# Fitting a nanobody to a DUF3310 domain-containing protein

The target, a DUF3310 domain-containing protein or one domain of it: MKKVRNDRVNPSYYTKNGLGCLDVIKAITDGLDPLEAFCIGNVTKYIWRWKDKNGVEDLRKARQYLDFLIQGQEEEHGIKTDRTTSD

The starting nanobody: QVQLQESGGGLVQAGDSLRLSCAASGRSVRRYVMGWFRQAPGKEREFVAASFVETHVADSVKGRFTISRNNAKNTVYLQMNSLKPEDTAVYYCVAGYFFYYSEWEDESSYDYWGQGTQVTVSS

Predicted starting complex, target first:
């Protein structure tokens, strides 16, 4: 007897709980600027698929995009610790 | 404004290696897709390689050419190995502010172009 899909269970990570990887990317990048959205989208893609695709290599790629964003945020938002009254 | 200056072109023998450099000035290119196009005499310009966080290399040179960048030096490099006469072309450094992989091979995506450097590979 064939198993029949029902509404309580999603058998694929692409449709888990009615969300696909692209749906998640859309939700978490909403309101980000294009650079942020591109980087976060790639992080999400690589985290989503790594066990099914390239394993650790995908985790390393996700880390590269995170590091890029972190560096930019630190440059903008106060890792320059000596902004006080120096000329 | 970003200004791009290529260097490293010249005349080489088939089988040789050559490294092109492209120095950017005017502003930091860390957030830009940087890359290379080439144009052989009588042919259309074609995509060679591009770099951002990841890299992409045209199928025709995959395995022979490698792109890299140094954001601290505001510079992108094209390492060309196992050169063939068909690699003879003017090589243009390019930069663009866009973030869709489908646009990386499209020359219209790039706002800034160098003047080009000649690479000639003799048999």
């Amino acid at each position: 007897m064939k198993k029949v899909r029902n509404d309580r269970v999603n058998p694929s990570y692409y449709t888990k709980n009615g969300l696909g990887c692209l749906d998640v990317i859309k939700a978490i990048t909403d309101g980000l600027d294009p650079l942020e959205a591109f980087c976060i989208g790639n992080v999400t893609k690589y985290i989503w698929r790594w066990k099914d695709k390239n394993g650790v290599e995908d985790l390393r790629k996700a880390r590269q995009y995170l590091d890029f964003l972190i560096q930019g945020q630190e440059e903008e938002h106060g890792i320059k610790t000596d902004r006080t009254t120096s000329d | 404004q970003v200004q791009l200056q290529e260097s490293g072109g010249g005349l080489v023998q088939a089988g040789d290696s050559l490294r092109l450099s492209c120095a950017a000035s005017g502003r930091s290119v860390r957030r830009y897709v940087m890359g290379w196009f080439r144009q052989a005499p009588g042919k259309e310009r074609e995509f060679v390689a591009a770099s951002f966080v990841e890299t992409h290399v045209a199928d025709s040179v995959k395995g022979r050419f490698t792109i890299s960048r140094n954001n601290a030096k505001n510079t992108v490099y094209l390492q060309m190995n196992s050169l063939k006469p068909e690699d003879t072309a003017v090589y243009y450094c390019v930069a663009g502010y866009f973030f869709y992989y489908s646009e990386w091979e499209d020359e219209s995506s790039y706002d800034y172009w160098g003047q080009g450097t000649q690479v000639t590979v003799s048999s």

The target site is mostly helical. It offers nonpolar side chains such as L22, I25, P34, L35, F38 and F68, the tyrosines Y46 and Y65, and charged residues including D33, K61 and E75.

All structures and outcomes here are computed, and none has been confirmed by experiment. Each trial is compared with the baseline, the best design so far. Substitutions are always in the binder, within its binding loops CDR1, CDR2 and CDR3, and numbering is sequential along each chain instead of following an antibody scheme.

## Trial 1

True or false: with R30->Y in CDR1 and F52->L in CDR2, the nanobody binds less tightly than the baseline?

Prediction: False; binding is roughly equal. A positive charge gives way to an aromatic ring, and another ring to a smaller branched side chain. Neither design has a reliable placement on the target, so contacts cannot explain the result. The starting design remains the baseline.

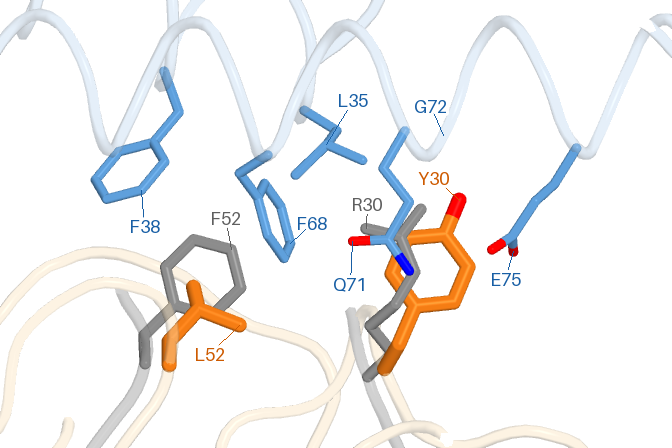
R30->Y and F52->L, with old side chains gray, new ones orange, and target residues including L35, F38, F68 and E75 blue. These views use one predicted model apiece and draw its polar contacts as dashes; the description keeps to bonds found in a majority of the models.

## Trial 2

Does E105->D in CDR3 damage binding to the target?

Prediction: It doesn't; binding is stable. Aspartate keeps the negative charge on a side chain one carbon shorter. Where the binder sits is still uncertain, and the substitution is not kept.

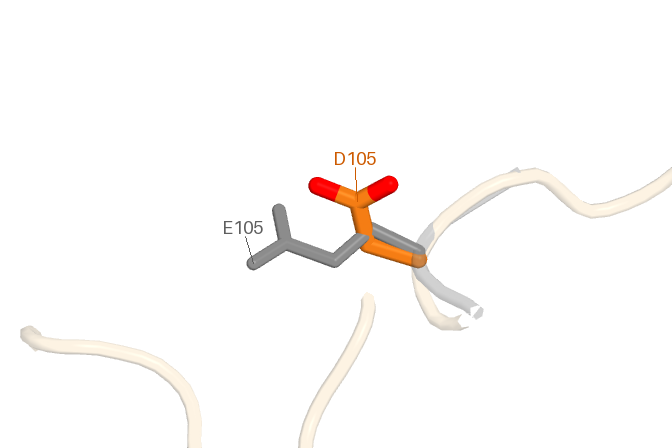
E105->D, with the old binder overlaid on the new pose and no target residue near enough to draw.

## Trial 3

What is the binding outcome of F52->R in CDR2?

Prediction: A reduction. A hydrophobic ring becomes a long, charged side chain. Position 52 may prefer nonpolar chemistry, though there are no dependable contacts to confirm it. F52 stays.

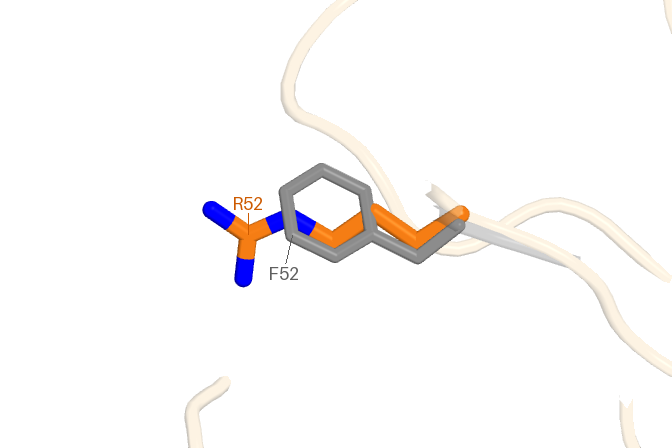
F52->R in overlay, with no target residue in drawing range.

## Trial 4

Would Y97->V in CDR3 hurt how this binder sticks to the target?

Prediction: No, likely no real effect. Valine lacks both the ring and the hydroxyl of tyrosine, but with neither design convincingly docked, the tie says little about their role. Y97 is retained.

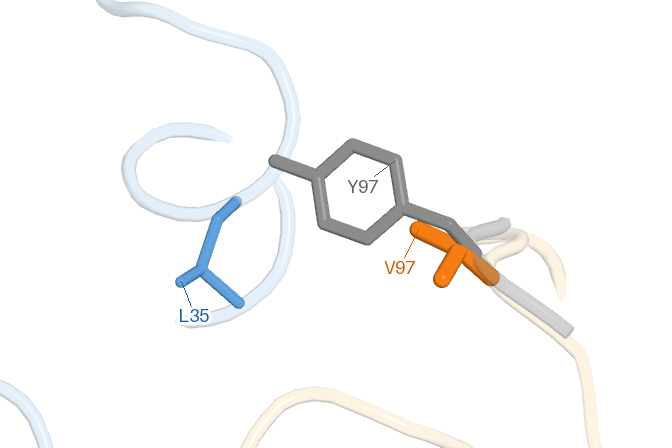
Y97->V, shown with target L35.

## Trial 5

Should the CDR2 variant with V53->E and E54->L be considered a downgrade from the baseline?

Prediction: Yes, a downgrade. The nonpolar and acidic positions trade places without changing net charge, which suggests that their arrangement matters. The placement is too uncertain to say more, and both substitutions are dropped.

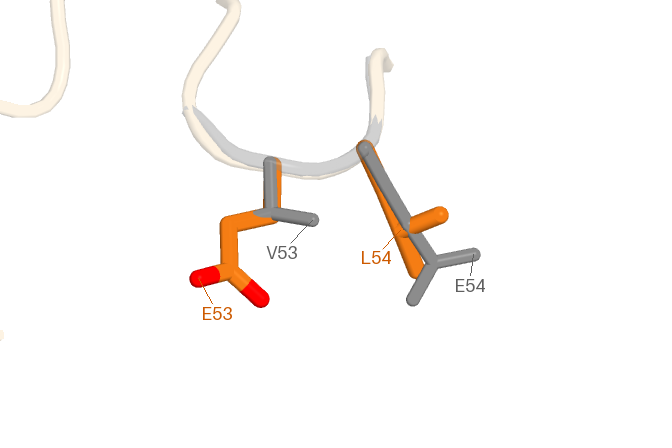
V53->E and E54->L in overlay, with no target residue close enough to show.

## Trial 6

Is the R30->G variant going to bind the target worse?

Prediction: Yes, worse. Glycine removes this CDR1 side chain and gives the backbone more freedom. Either could be costly, and no trustworthy contacts distinguish them. R30 stays.

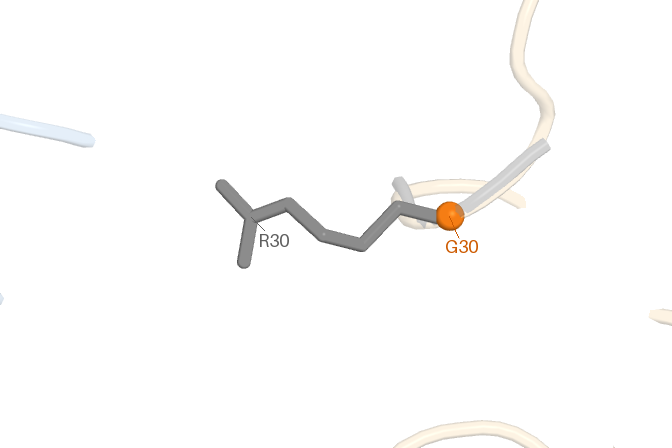
R30->G in overlay, without nearby target residues.

## Trial 7

True or false: the R30->S variant binds less tightly than the baseline?

Prediction: True, it binds less tightly. Serine does not loosen the backbone as glycine does, so losing the long side chain is a plausible shared cause. The pose is still unresolved, and the baseline stands.

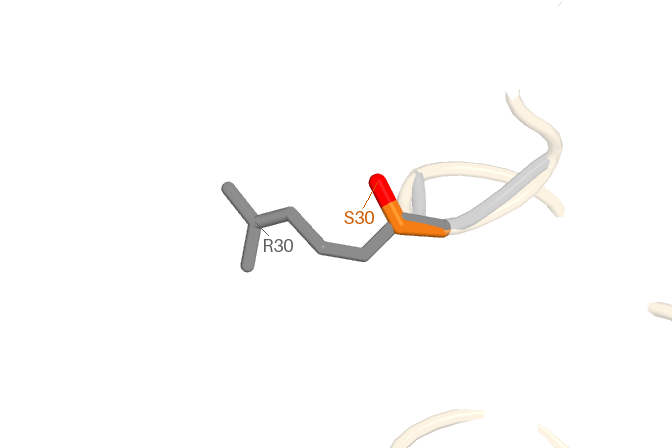
R30->S in overlay, with no target residue near enough to appear.

## Trial 8

Does combining R30->M in CDR1 with Y97->W in CDR3 damage binding?

Prediction: It does; binding suffers. Methionine is long but uncharged, and tryptophan is bulkier than tyrosine. Neither is tested alone and the contacts are unreliable, so the loss belongs to the pair, which is discarded.

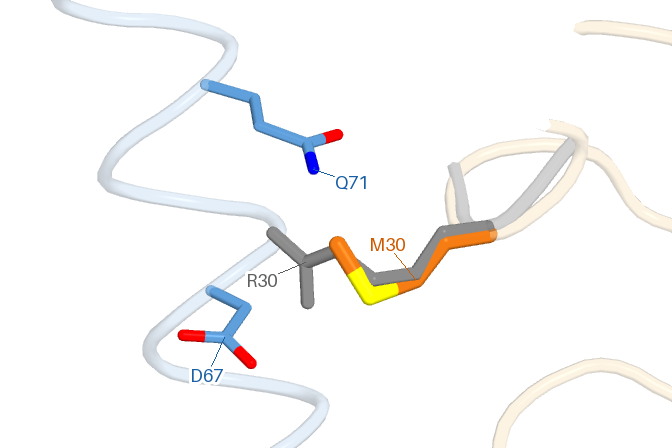
R30->M in overlay, with target D67 and Q71.

## Trial 9

What is the binding outcome of R30->L in CDR1 with F99->M in CDR3?

Prediction: A reduction. Leucine removes a charge, while methionine replaces a rigid ring with a flexible chain. No settled pose shows which matters, and neither is carried forward.

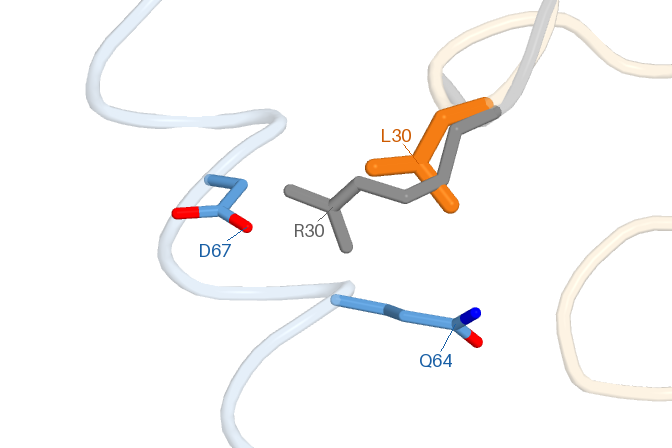
R30->L in overlay, with target Q64 and D67.

## Trial 10

Would V53->D in CDR2 hurt the binder's hold on the target?

Prediction: Yes, it is expected to hurt. As in trial 5, an acid at position 53 accompanies a loss, this time with no other change. That hints at a nonpolar preference, although the docking remains doubtful. V53 stays.

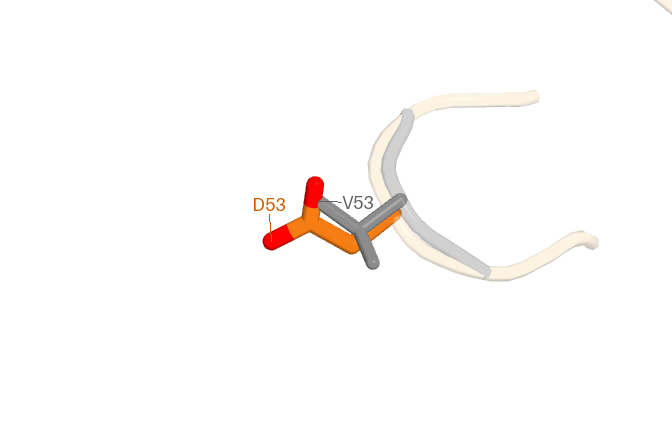
V53->D in overlay, with no target residue within drawing distance.

## Trial 11

Should R31->L in CDR1 with Y100->D in CDR3 count as a downgrade?

Prediction: Yes, a downgrade. The pair makes the binder more negative and removes an aromatic ring. No credible contacts account for the loss, and the starting design is still the baseline.

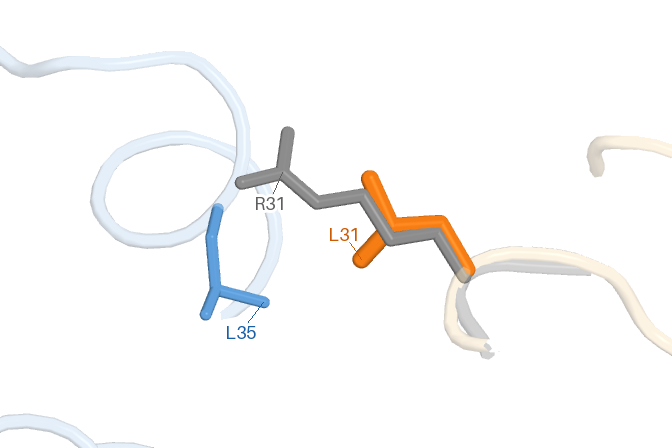
R31->L in overlay, with target L35.

## Trial 12

Is the CDR3 variant with F99->S and Y100->F going to bind worse?

Prediction: No, far better. The binder, previously hard to place, now takes a defined position. Its S99 rests against target P34, and its F100 against target L22 and I25.

Removing the hydroxyl from Y100 leaves a nonpolar ring that should suit those aliphatic side chains, and the small serine may let the loop approach more closely. The substitutions arrive together, so neither earns the credit alone. Both enter the new baseline.

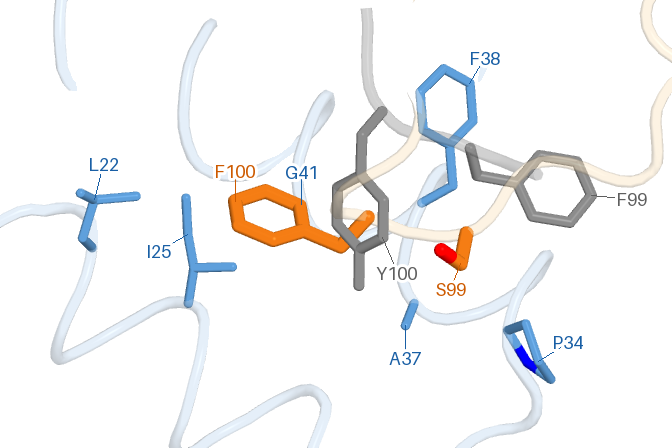
F99->S and Y100->F in overlay, with target residues including L22, I25, P34 and F38.

## Trial 13

True or false: with R30->Y in CDR1 and W104->E in CDR3, the nanobody binds less tightly than the baseline?

Prediction: True, it binds less tightly. Binder R30 hydrogen-bonds to the backbone of target F68 and lies against target F68 and Q71. Y30 keeps these interactions, adds a hydrogen bond to the backbone of target G72, and touches target G72 and E75. Meanwhile, binder W104 leans on target F38, whereas E104 finds no lasting partner.

The pose also moves. Binder F100 reaches target F38, but binder F52 loses target C39 and Y65, and binder Y97 loses target L35. An acid is probably a poor replacement for a ring beside target F38, though either substitution could contribute. Both are rejected: extra contacts at one position need not improve the whole interface.

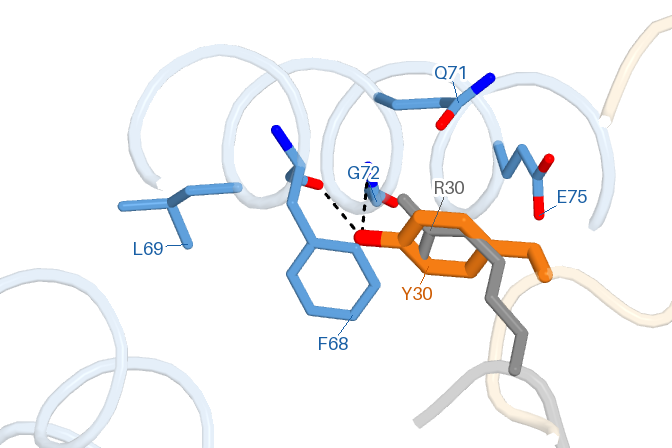
R30->Y, with target F68, L69, Q71, G72 and E75.

## Trial 14

Does E107->P in CDR3 damage binding?

Prediction: It doesn't; binding holds steady. Neither residue makes consistent contact with the target, which may be why losing a charge and constraining the backbone are tolerated. The baseline keeps E107.

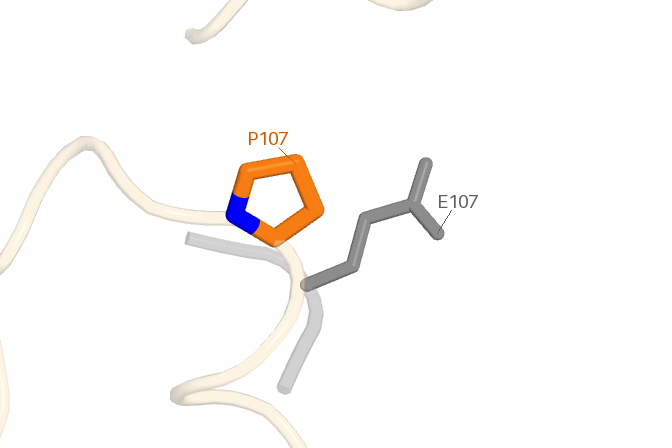
E107->P, with no target residue close enough to draw.

## Trial 15

What is the binding outcome of T55->S in CDR2?

Prediction: No meaningful shift. Serine keeps the hydroxyl and sheds a methyl group at a position that has no stable target contact in either design. Binder R30 gains a hydrogen bond to target Q71 without evident benefit, and T55 stays.

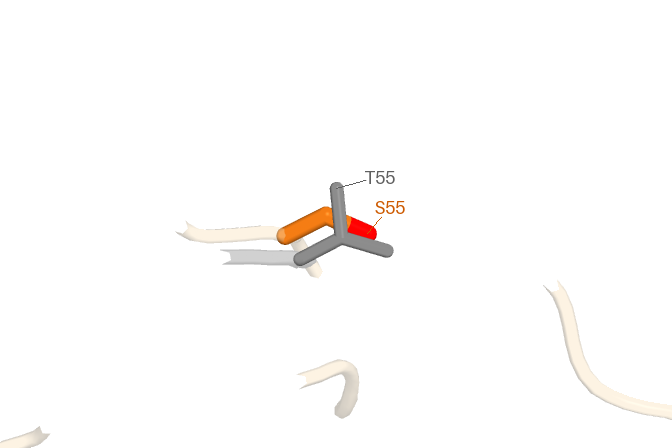
T55->S, with no target residue in drawing range.

## Trial 16

Would R30->Y in CDR1 with E105->D in CDR3 hurt how this binder sticks?

Prediction: Yes, it should hurt badly. In the baseline, binder R30 hydrogen-bonds to the backbone of target F68 and touches target F68 and Q71, while binder E105 has no regular partner on the target. The variant can no longer be placed reliably, so it offers no new contacts to compare.

E105->D is neutral in trial 2, which casts suspicion on R30->Y. That trial uses a different, poorly placed baseline, however, so the inference is weak. Neither substitution is kept.

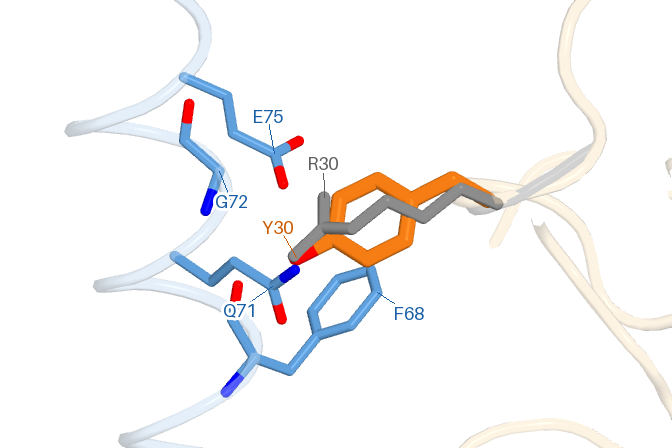
R30->Y, with the variant overlaid on the earlier pose beside target F68, Q71, G72 and E75.

## Trial 17

Should F52->L in CDR2 be considered a downgrade from the baseline?

Prediction: No, a large upgrade. Binder F52 touches target L35, F38, C39, Y65 and F68, while L52 meets only F38 and F68 of these. Elsewhere, binder R30 gives up its packing against target F68 and forms a salt bridge with target E75, and binder F100 gains contact with target N42.

Leucine stays hydrophobic, unlike the arginine of trial 3, and its smaller size may let the neighboring loops seat better. The same substitution brings no gain in trial 1, where it comes with R30->Y and lacks S99 and F100, so its value seems to depend on context. L52 joins the baseline.

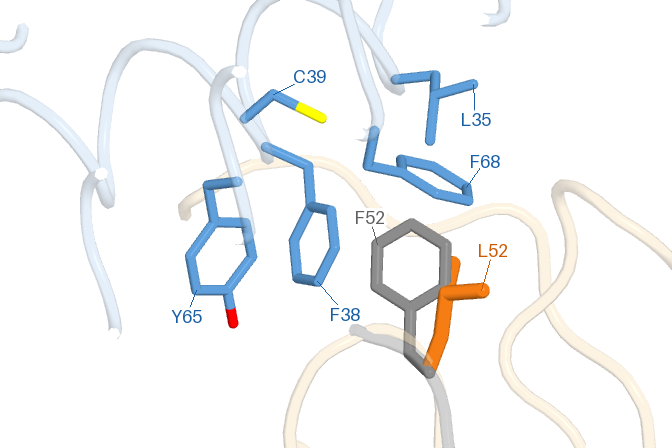
F52->L, with target L35, F38, C39, Y65 and F68.

## Trial 18

Is the variant with R30->Y in CDR1 and Y101->E in CDR3 going to bind worse?

Prediction: Yes, far worse. Binder position 30 exchanges its salt bridge with target E75 for packing against target L35, F68, G72 and E76. Binder Y101 only grazes target L22, I25 and K26, and E101 makes no sustained contact.

As the pose shifts, binder L52 loses target F38, binder E54 stops packing against target Y46, and binder Y97 loses its hydrogen bond to target D33. The salt bridge may help hold the orientation, though the new acid at position 101 could also disturb it. Both substitutions are dropped.

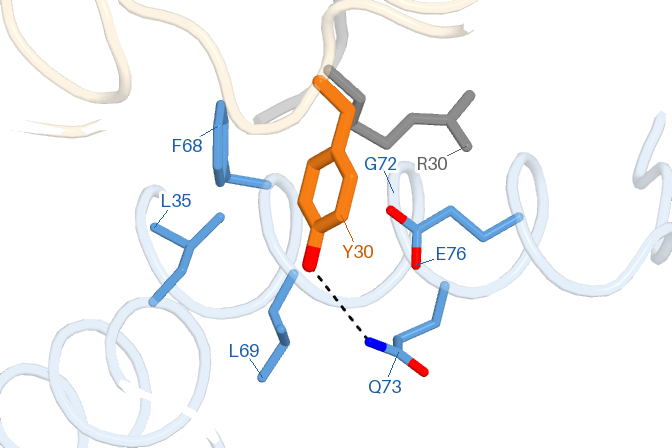
R30->Y in overlay, with target residues including L35, F68, G72 and E76.

## What this target wants from a binder

The best design carries F52->L, F99->S and Y100->F: QVQLQESGGGLVQAGDSLRLSCAASGRSVRRYVMGWFRQAPGKEREFVAASLVETHVADSVKGRFTISRNNAKNTVYLQMNSLKPEDTAVYYCVAGYFSFYSEWEDESSYDYWGQGTQVTVSS

It is predicted to bind far better than the starting nanobody, with moderate confidence in the modelled interface.

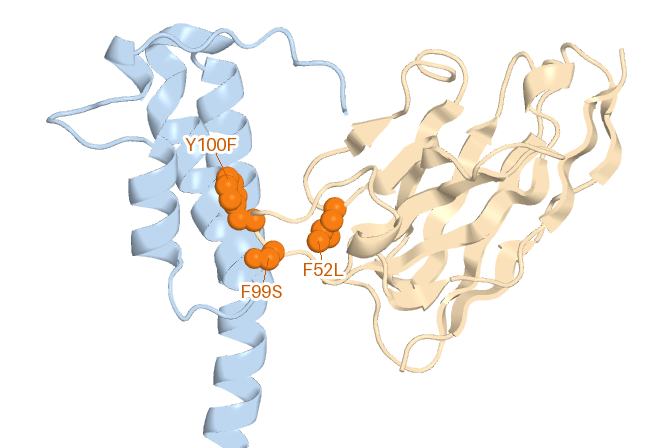
The whole final complex, with the target pale blue, the binder pale orange and the side chains changed from the start as orange spheres.

The predictions favor a hydrophobic center around target F38 and F68. Binder L52 meets both rings, and a medium-sized nonpolar side chain does best among those tried there. The binder's aromatic F98 and W104 also cover target F38, while its small, nonpolar V53 fits against target Q64, Y65 and F68. In CDR3, the favored pairing is a small S99 against target P34 with a hydroxyl-free ring, F100, against target I25, G41 and N42.

Polar interactions complete the modelled interface. Binder R30 supplies a positive charge for target E75. Binder E54 forms a salt bridge with target K61 and hydrogen bonds with target Y46 and Y65. Binder Y97 hydrogen-bonds to target D33 and lies against target P34 and L35, the latter also touched by binder R31. Several of these roles rest on contacts alone, without a trial that isolates them.

The predictions argue against arginine at binder position 52, an acid at 53, and glycine or serine at 30. Tyrosine at 30 and acids at 100, 101 or 104 also call for caution, though each is tested only in combination. The substitutions tried at 55 and 107, which lack steady target contact, change little, so the predictions favor refining the fit of side chains that face the target's nonpolar surface.